The target was a cupin domain-containing protein from Actinomycetota, possibly a single domain of it.

Target sequence: MLIARTPQSNHAPQDWFTGDVWYEELIVAPEPFSLRMLSVHFAPGARSWWHTHPVEQVIHVTEGTALVQREGELVRAVAAGESVWFEPGVSHWHGAAPGTFMTHLAAQQADAAGETVAWLRPVTDAEYRAA

Starting antibody Fv, with heavy (HC) and light (LC) chains each numbered sequentially: VH: QVQLQQSDAELVKPGASVKISCKASGYTFTYSNMHWVKQKPEQGLEWIGYIVPKDDHTKYNEKFKGKATLTADKSSSTAYMQLNSLTSEDSAVYFCKMSLRGYWGQGTTLTVSS VL: DIVMTQSQKFMSTSLGNRVSVTCKASQNVNNFLAWFQQKPGQSPKTLIYSASRRASGVPDRFTGSGSGTDFTLTINNVQSEDLAEYFCQQDYSSPLTFGGGTKLEIK

Co-folded model of the target and the binder:
């Protein structure tokens, strides 16, 4: 059993997100396991880049309203208390709806090489506003 | 098991162009980005950029814009790097690399000589 | 650009000893730090990612530590096969940058 306490808040890397984003690594499973849980905070208009996961990702919105989009589909809103499962290998993004901060938990695993995410490209303002 | 097989060493003249290949196997090619790295004995390792095989998006180190062009062929699971307007400063070993933490190819030695 | 500095270019040690290779980032990179091993005549191999997590198949005598700007790769119980050059790399911000390398000699 591992109890994680007092996680540090960090600024997200500028290359993988648009706008202001902070995160905490709430818990990271010890080797050889790879399950990790984060809490991620988005300022209004902030969002991830388009990305994929080699395994899967679940997000659970705890505050505000998220926007999510799976490649080839329309942008969808996700309210606090709701969750999204993202399948492996399919491009998607998530971020805060305009005019509000958004916080979500993220749960994800790594592949055999230790990779949890592959970042593709930024989400343009046009793509973001198409919600 | 992941394998990245690069094309053979090249000896070329200044001003020419070269295209280095990196054939991937053992994983889903479109699930990971392909990075390219330059190594010179005295200057160490330099990141050139990456390509996203899924949609051909590229990101370059500003230092290599105009010098390097990255492409990918999903049907053959092969990434390519073209180097243009070669000078002696381009003589190095070039590696392809699966994503940020993945496997490295065996390297391709490029020699630019007059 | 984030500059990665490995102040020790060469290190020499004996079998069974503990050695520490250091790496300093010019600005905070959180835990976005990897360590690579390159044996003579070979391509690099990933040892550590996320500052402290061992890649698959890496012996537990290799450990990574640190966060922010100061990072350390520790090799316990040095073996003859550990003769190599060791590089750190940050993957926090583009361009991705490497340290200058540290060559470990075993006597």

All structures and binding outcomes described here were computed, and none was measured in an assay.

In the model, HC Lys54 to Leu, HC Ser99 to Phe, HC Arg101 to Tyr and LC Ser94 to Val together left the binder far worse at binding. Lys54, in CDR-H2, had formed a salt bridge with target Glu71, and Ser99, in CDR-H3, a hydrogen bond with target Glu115. Neither replacement side chain could make such bonds, but with no reliable pose the loss could not be assigned.

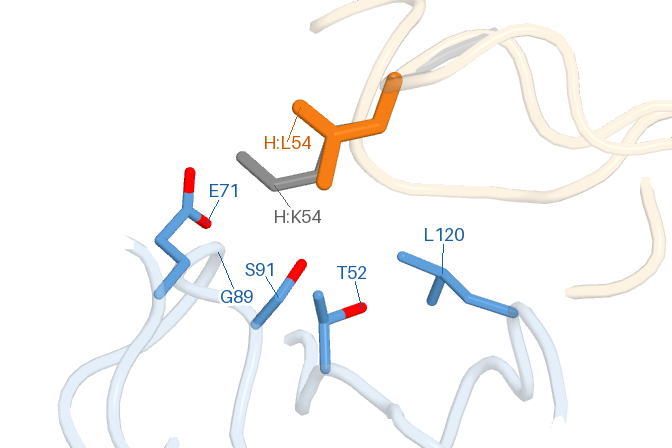
HC Lys54 to Leu, overlaid on the earlier pose near target Thr52, Glu71 and Gly89, with the old side chain gray, the new orange and target residues blue. Throughout, dashed lines are the polar contacts of just the one model drawn; the text counts only contacts that most of the models share.

Against the running best, HC Tyr31 to Glu, HC Ser99 to Thr, LC Tyr49 to Leu and LC Arg53 to Gly were predicted to give a far poorer binder. Tyr31 had rested against target Pro54, Pro88 and Gly89, Tyr49 against target Gly114, and Arg53 had hydrogen-bonded to the target backbone at Ala29 and Phe33. The variant could not be placed with confidence, leaving the cause open.

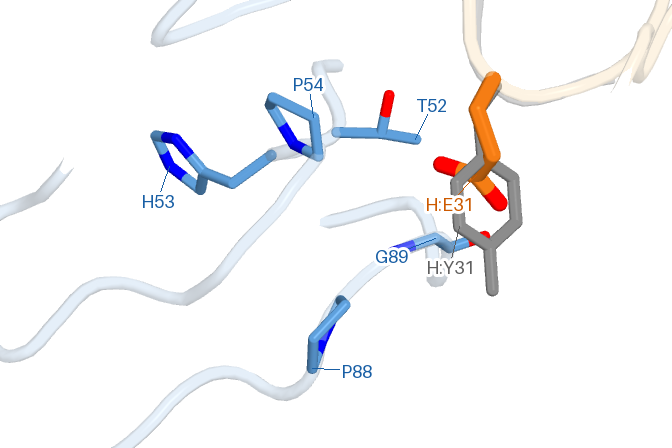
HC Tyr31 to Glu, overlaid on the earlier pose near target Pro54, Pro88 and Gly89.

The HC Ser99 to Asp variant was computed to bind far more weakly. No dependable pose emerged, but exchanging the hydroxyl that bonded to target Glu115 for a carboxylate probably set two negative charges against each other.

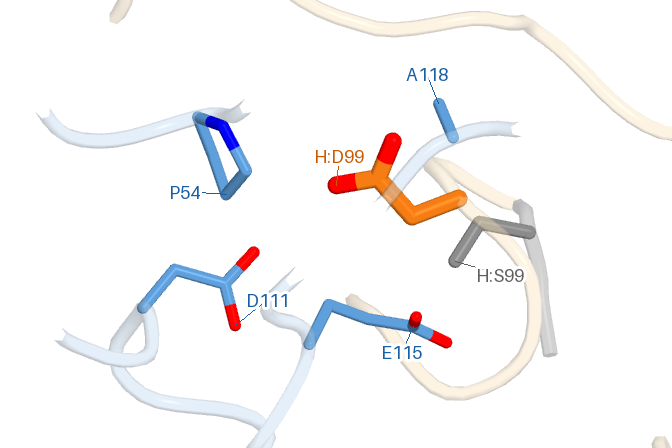
HC Ser99 to Asp near target Asp111 and Glu115.

For predicted binding, the combination of HC His57 to Trp, HC Arg101 to Tyr, LC Tyr49 to Asn and LC Ser94 to Ala was beneficial, and it became the running best. In CDR-H2, Trp57 gave up histidine's hydrogen bond to target Leu120 but reached target Trp49 and Pro122 while still lying against Arg121. Tyr101 added packing against target Gly114 and Glu115, Asn49 only grazed the target, and Ala94 kept the backbone bond to target Asp15. The added aromatic surface may have helped, although no substitution was isolated.

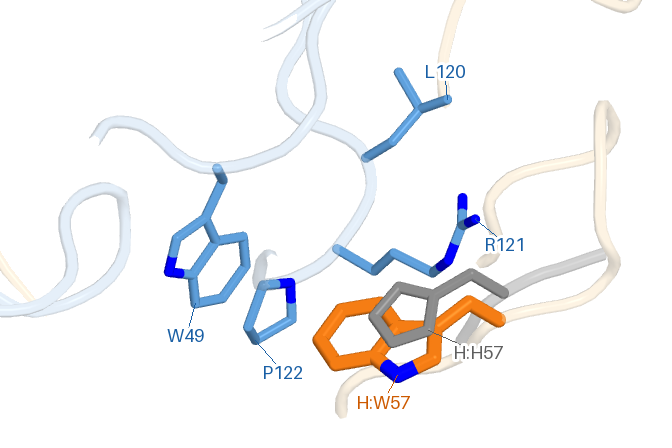
HC His57 to Trp beside target Trp49, Arg121 and Pro122.

Following HC Leu100 to Phe, the target was expected to be bound better, and the substitution was carried forward. This CDR-H3 residue had offered only a backbone bond to target Glu115, whereas the ring met target Thr52, His53, Pro54, Val117 and Ala118. That broader packing apparently outweighed the loop's lost hydrogen bonds to Glu115, as HC Tyr101 shifted to target Asp111.

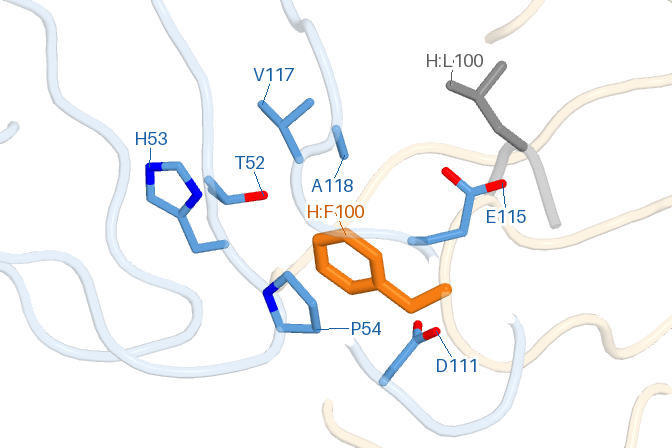
HC Leu100 to Phe, with the old binder overlaid on the new pose, near target Thr52, His53, Pro54, Val117 and Ala118.

Modelled binding with HC Tyr101 to Phe held about level, so tyrosine was retained. Both residues packed against target Asp111 and bonded to it through their backbone, suggesting that the hydroxyl contributed little.

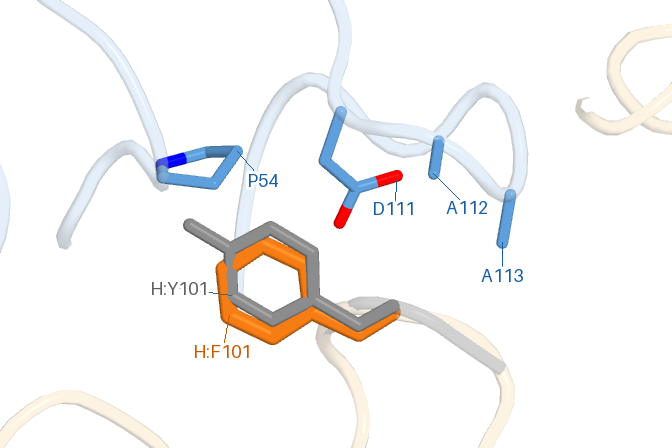
HC Tyr101 to Phe near target Asp111, Ala112 and Ala113.

In the model, HC Asn33 to Arg, HC Tyr50 to Ser, HC Phe100 to Tyr and LC Arg53 to Ser appeared to leave the binder much worse. Asn33 and Tyr50 had both hydrogen-bonded to the backbone of target Trp119, and Tyr50 had also lain against target Trp16. The packing of Phe100 and the bonds of Arg53 were put at risk too, and without a trustworthy pose the effects could not be separated.

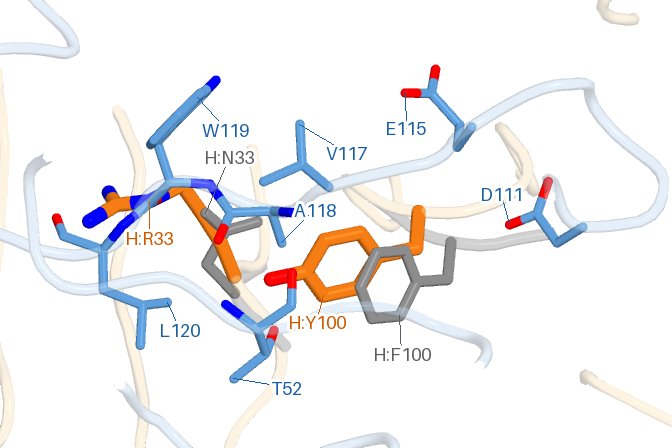
HC Phe100 to Tyr and HC Asn33 to Arg, overlaid on the earlier pose near target Val117, Ala118 and Trp119.

LC Asp91 to Leu was predicted to give a better binder and joined the running best. This CDR-L3 position kept its backbone bond to target Trp16 but no longer held a negative charge near target Glu115. HC Ser99 and HC Phe100 regained hydrogen bonds to Glu115, and the Phe100 ring moved from target Thr52 and His53 to Trp16. Relief of charge repulsion was the likely explanation.

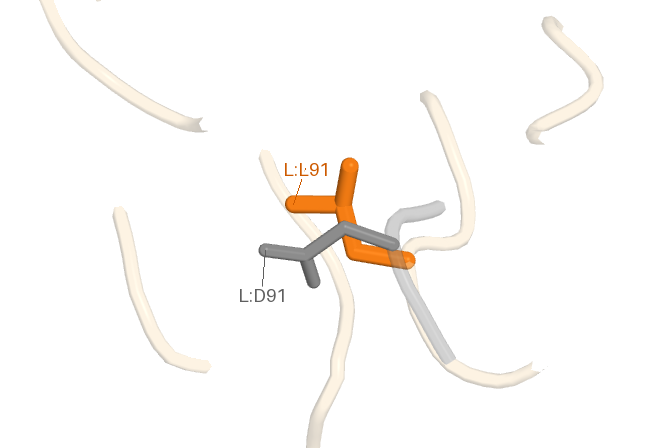
LC Asp91 to Leu, with no target residue close enough to be drawn.

All told, the variant with HC Tyr31 to Ile, HC Asp55 to Thr, HC Gly102 to Ser and LC Asn30 to Thr bound more weakly in the model. Ile31 preserved the existing contacts and position 102 remained peripheral. However, Thr55 lost the salt bridge to target Arg121, Thr30 lost the hydrogen bond to the backbone of target His11, and HC Ser99 and Phe100 lost theirs to target Glu115. Any of these losses could have contributed.

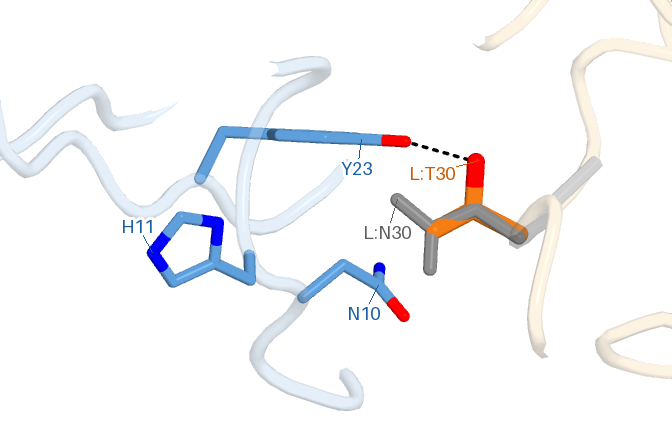
LC Asn30 to Thr beside target Asn10, His11 and Tyr23.

As far as computed binding went, HC Tyr50 to Glu was detrimental. The CDR-H2 tyrosine had packed against target Trp16 and hydrogen-bonded to the backbone of target Leu120, whereas glutamate made no lasting contact. A shorter, charged side chain seemed ill suited to this largely nonpolar patch.

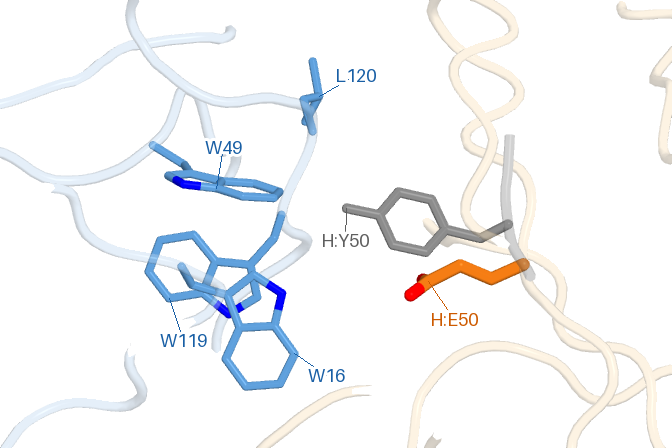
HC Tyr50 to Glu near target Trp16, Trp119 and Leu120.

After LC Arg54 to Tyr, the target was expected to be bound about as well as by the running best, which stood. This CDR-L2 position lost its salt bridge to target Glu31 but kept its packing and backbone bond there. Neighbouring LC Arg53 took over the salt bridge, perhaps compensating.

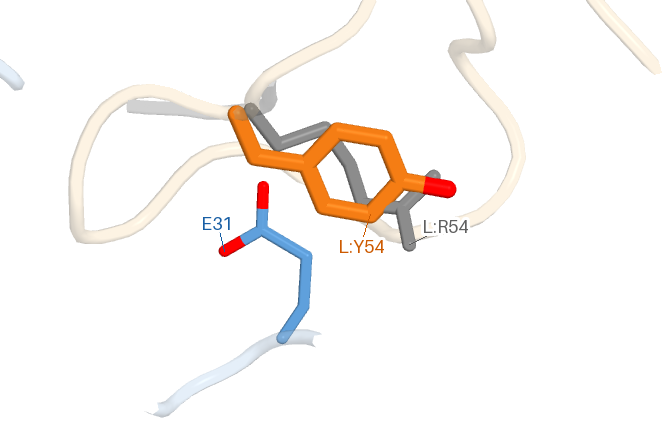
LC Arg54 to Tyr beside target Glu31.

Predicted binding with LC Arg54 to Leu also held, and arginine again stayed. Leucine kept only the backbone bond to target Glu31, while LC Arg53 once more supplied the salt bridge. The side chain at 54 thus seemed dispensable when another cation was available.

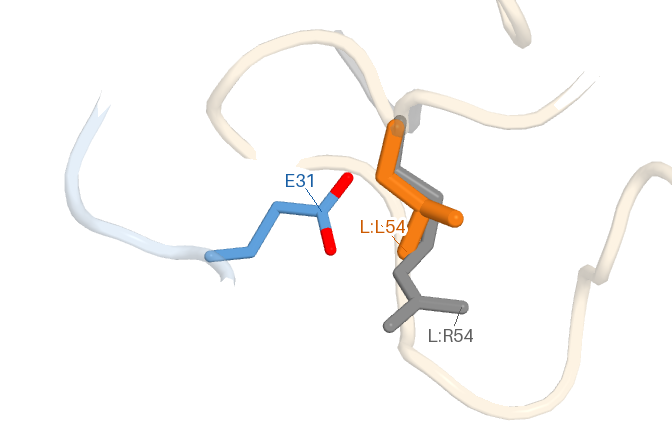
LC Arg54 to Leu beside target Glu31.

In the model, HC Trp57 to His, HC Phe100 to Leu, LC Asn49 to Tyr and LC Ala94 to Met left the binder far worse at binding. The first three restored starting residues. His57 touched only target Arg121, Leu100 lost the packing against target Trp16 and Trp119, and Tyr49 lacked the hydrogen bond that Asn49 had by then formed to the backbone of target Ala113. Met94 gained contact with target Asp15 and Trp49, but HC Lys59 lost its salt bridge to Asp15. The result was consistent with a need for the two large rings, without isolating either.

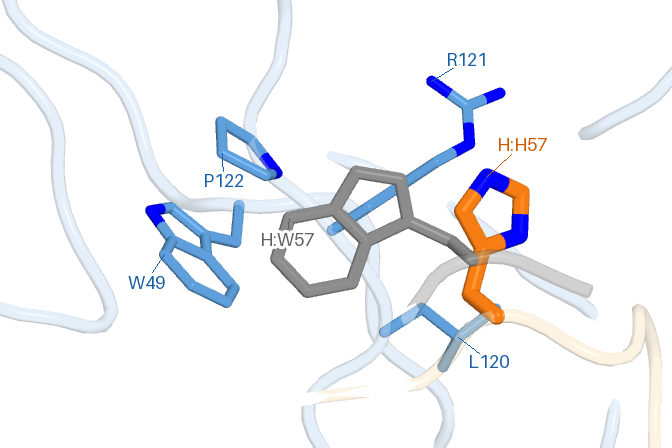
HC Trp57 to His near target Trp49, Leu120, Arg121 and Pro122.

Against the running best, HC Asn33 to Leu was predicted to give a poorer binder. The CDR-H1 amide had hydrogen-bonded to the backbone of target Trp119, and leucine instead packed against target Ala118 and Leu120. Nonpolar contact apparently could not replace a partner for that backbone group.

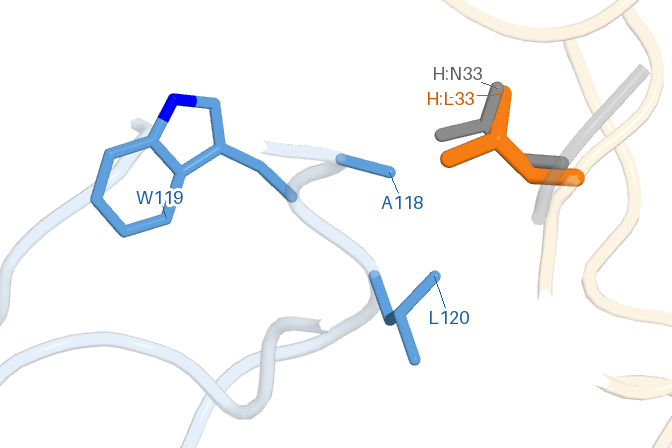
HC Asn33 to Leu beside target Ala118, Trp119 and Leu120.

The HC Tyr31 to Asn variant bound about as strongly in the model and was not adopted. Asparagine kept both the backbone bond to target Thr52 and the contact with target Gly89, so the ring at this CDR-H1 position appeared unnecessary.

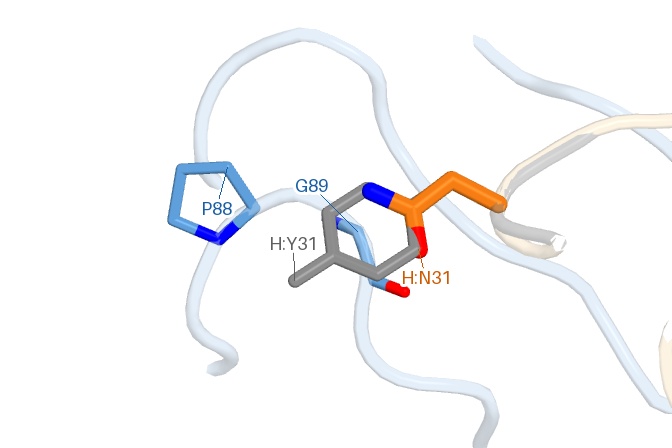
HC Tyr31 to Asn near target Pro88 and Gly89.

For predicted binding, HC Ser32 to Leu was detrimental. Neither residue did more than brush the target, so direct contacts did not explain the result. The extra bulk may have shifted the pose, since LC Asn49 lost its contacts with target Ala113 and Gly114, and LC Leu96 its contact with target Trp16.

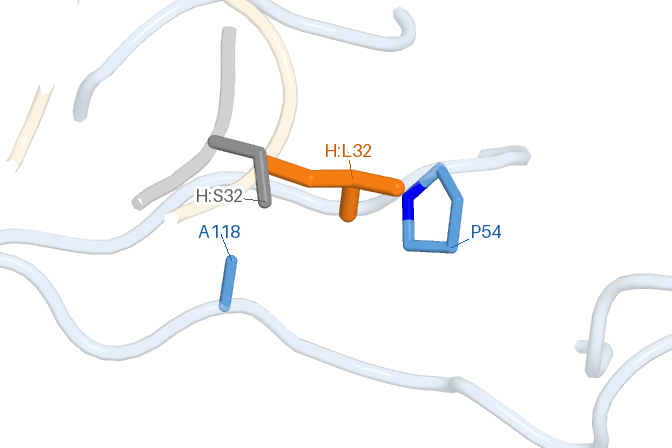
HC Ser32 to Leu near target Pro54 and Ala118.

The best design overall carried HC His57 to Trp, Leu100 to Phe and Arg101 to Tyr, with LC Tyr49 to Asn, Asp91 to Leu and Ser94 to Ala. It had a confidently modelled interface and was predicted to bind far better than the starting antibody.

Final sequence: VH: QVQLQQSDAELVKPGASVKISCKASGYTFTYSNMHWVKQKPEQGLEWIGYIVPKDDWTKYNEKFKGKATLTADKSSSTAYMQLNSLTSEDSAVYFCKMSFYGYWGQGTTLTVSS VL: DIVMTQSQKFMSTSLGNRVSVTCKASQNVNNFLAWFQQKPGQSPKTLINSASRRASGVPDRFTGSGSGTDFTLTINNVQSEDLAEYFCQQLYSAPLTFGGGTKLEIK

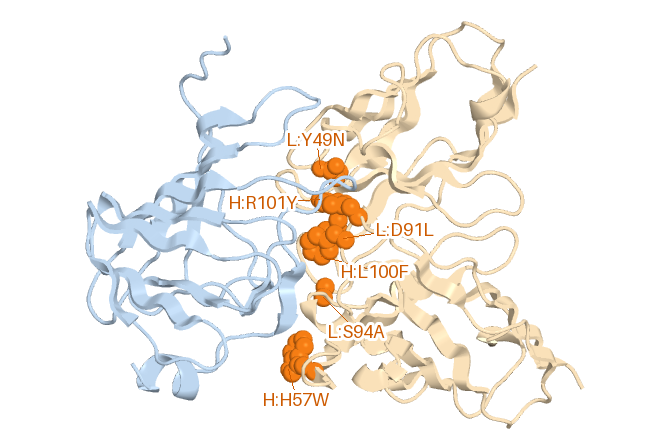
The whole final complex, with the target pale blue, the binder pale orange and side chains differing from the start as orange spheres.

The predictions favored aromatic side chains at HC 50 and HC 100, against target Trp16 and the Trp119–Leu120 strand. Less directly, they supported Trp at HC 57, against target Trp49 and Pro122, and a ring at HC 101, where Tyr and Phe served alike. Polar anchors complemented this packing: HC Asn33 to the backbone of target Trp119, and HC Ser99 to target Glu115. The salt bridges from HC Lys54 to target Glu71 and HC Asp55 to target Arg121, and the hydrogen bonds of LC Asn30 and LC Arg53, persisted in the best design but were never tested alone. HC 31 and LC 54 tolerated change. Above all, the predictions disfavored acidic side chains near target Glu115, at HC 99 or LC 91, and they also counted against Glu at HC 50, a nonpolar replacement for HC Asn33 and added bulk at HC 32.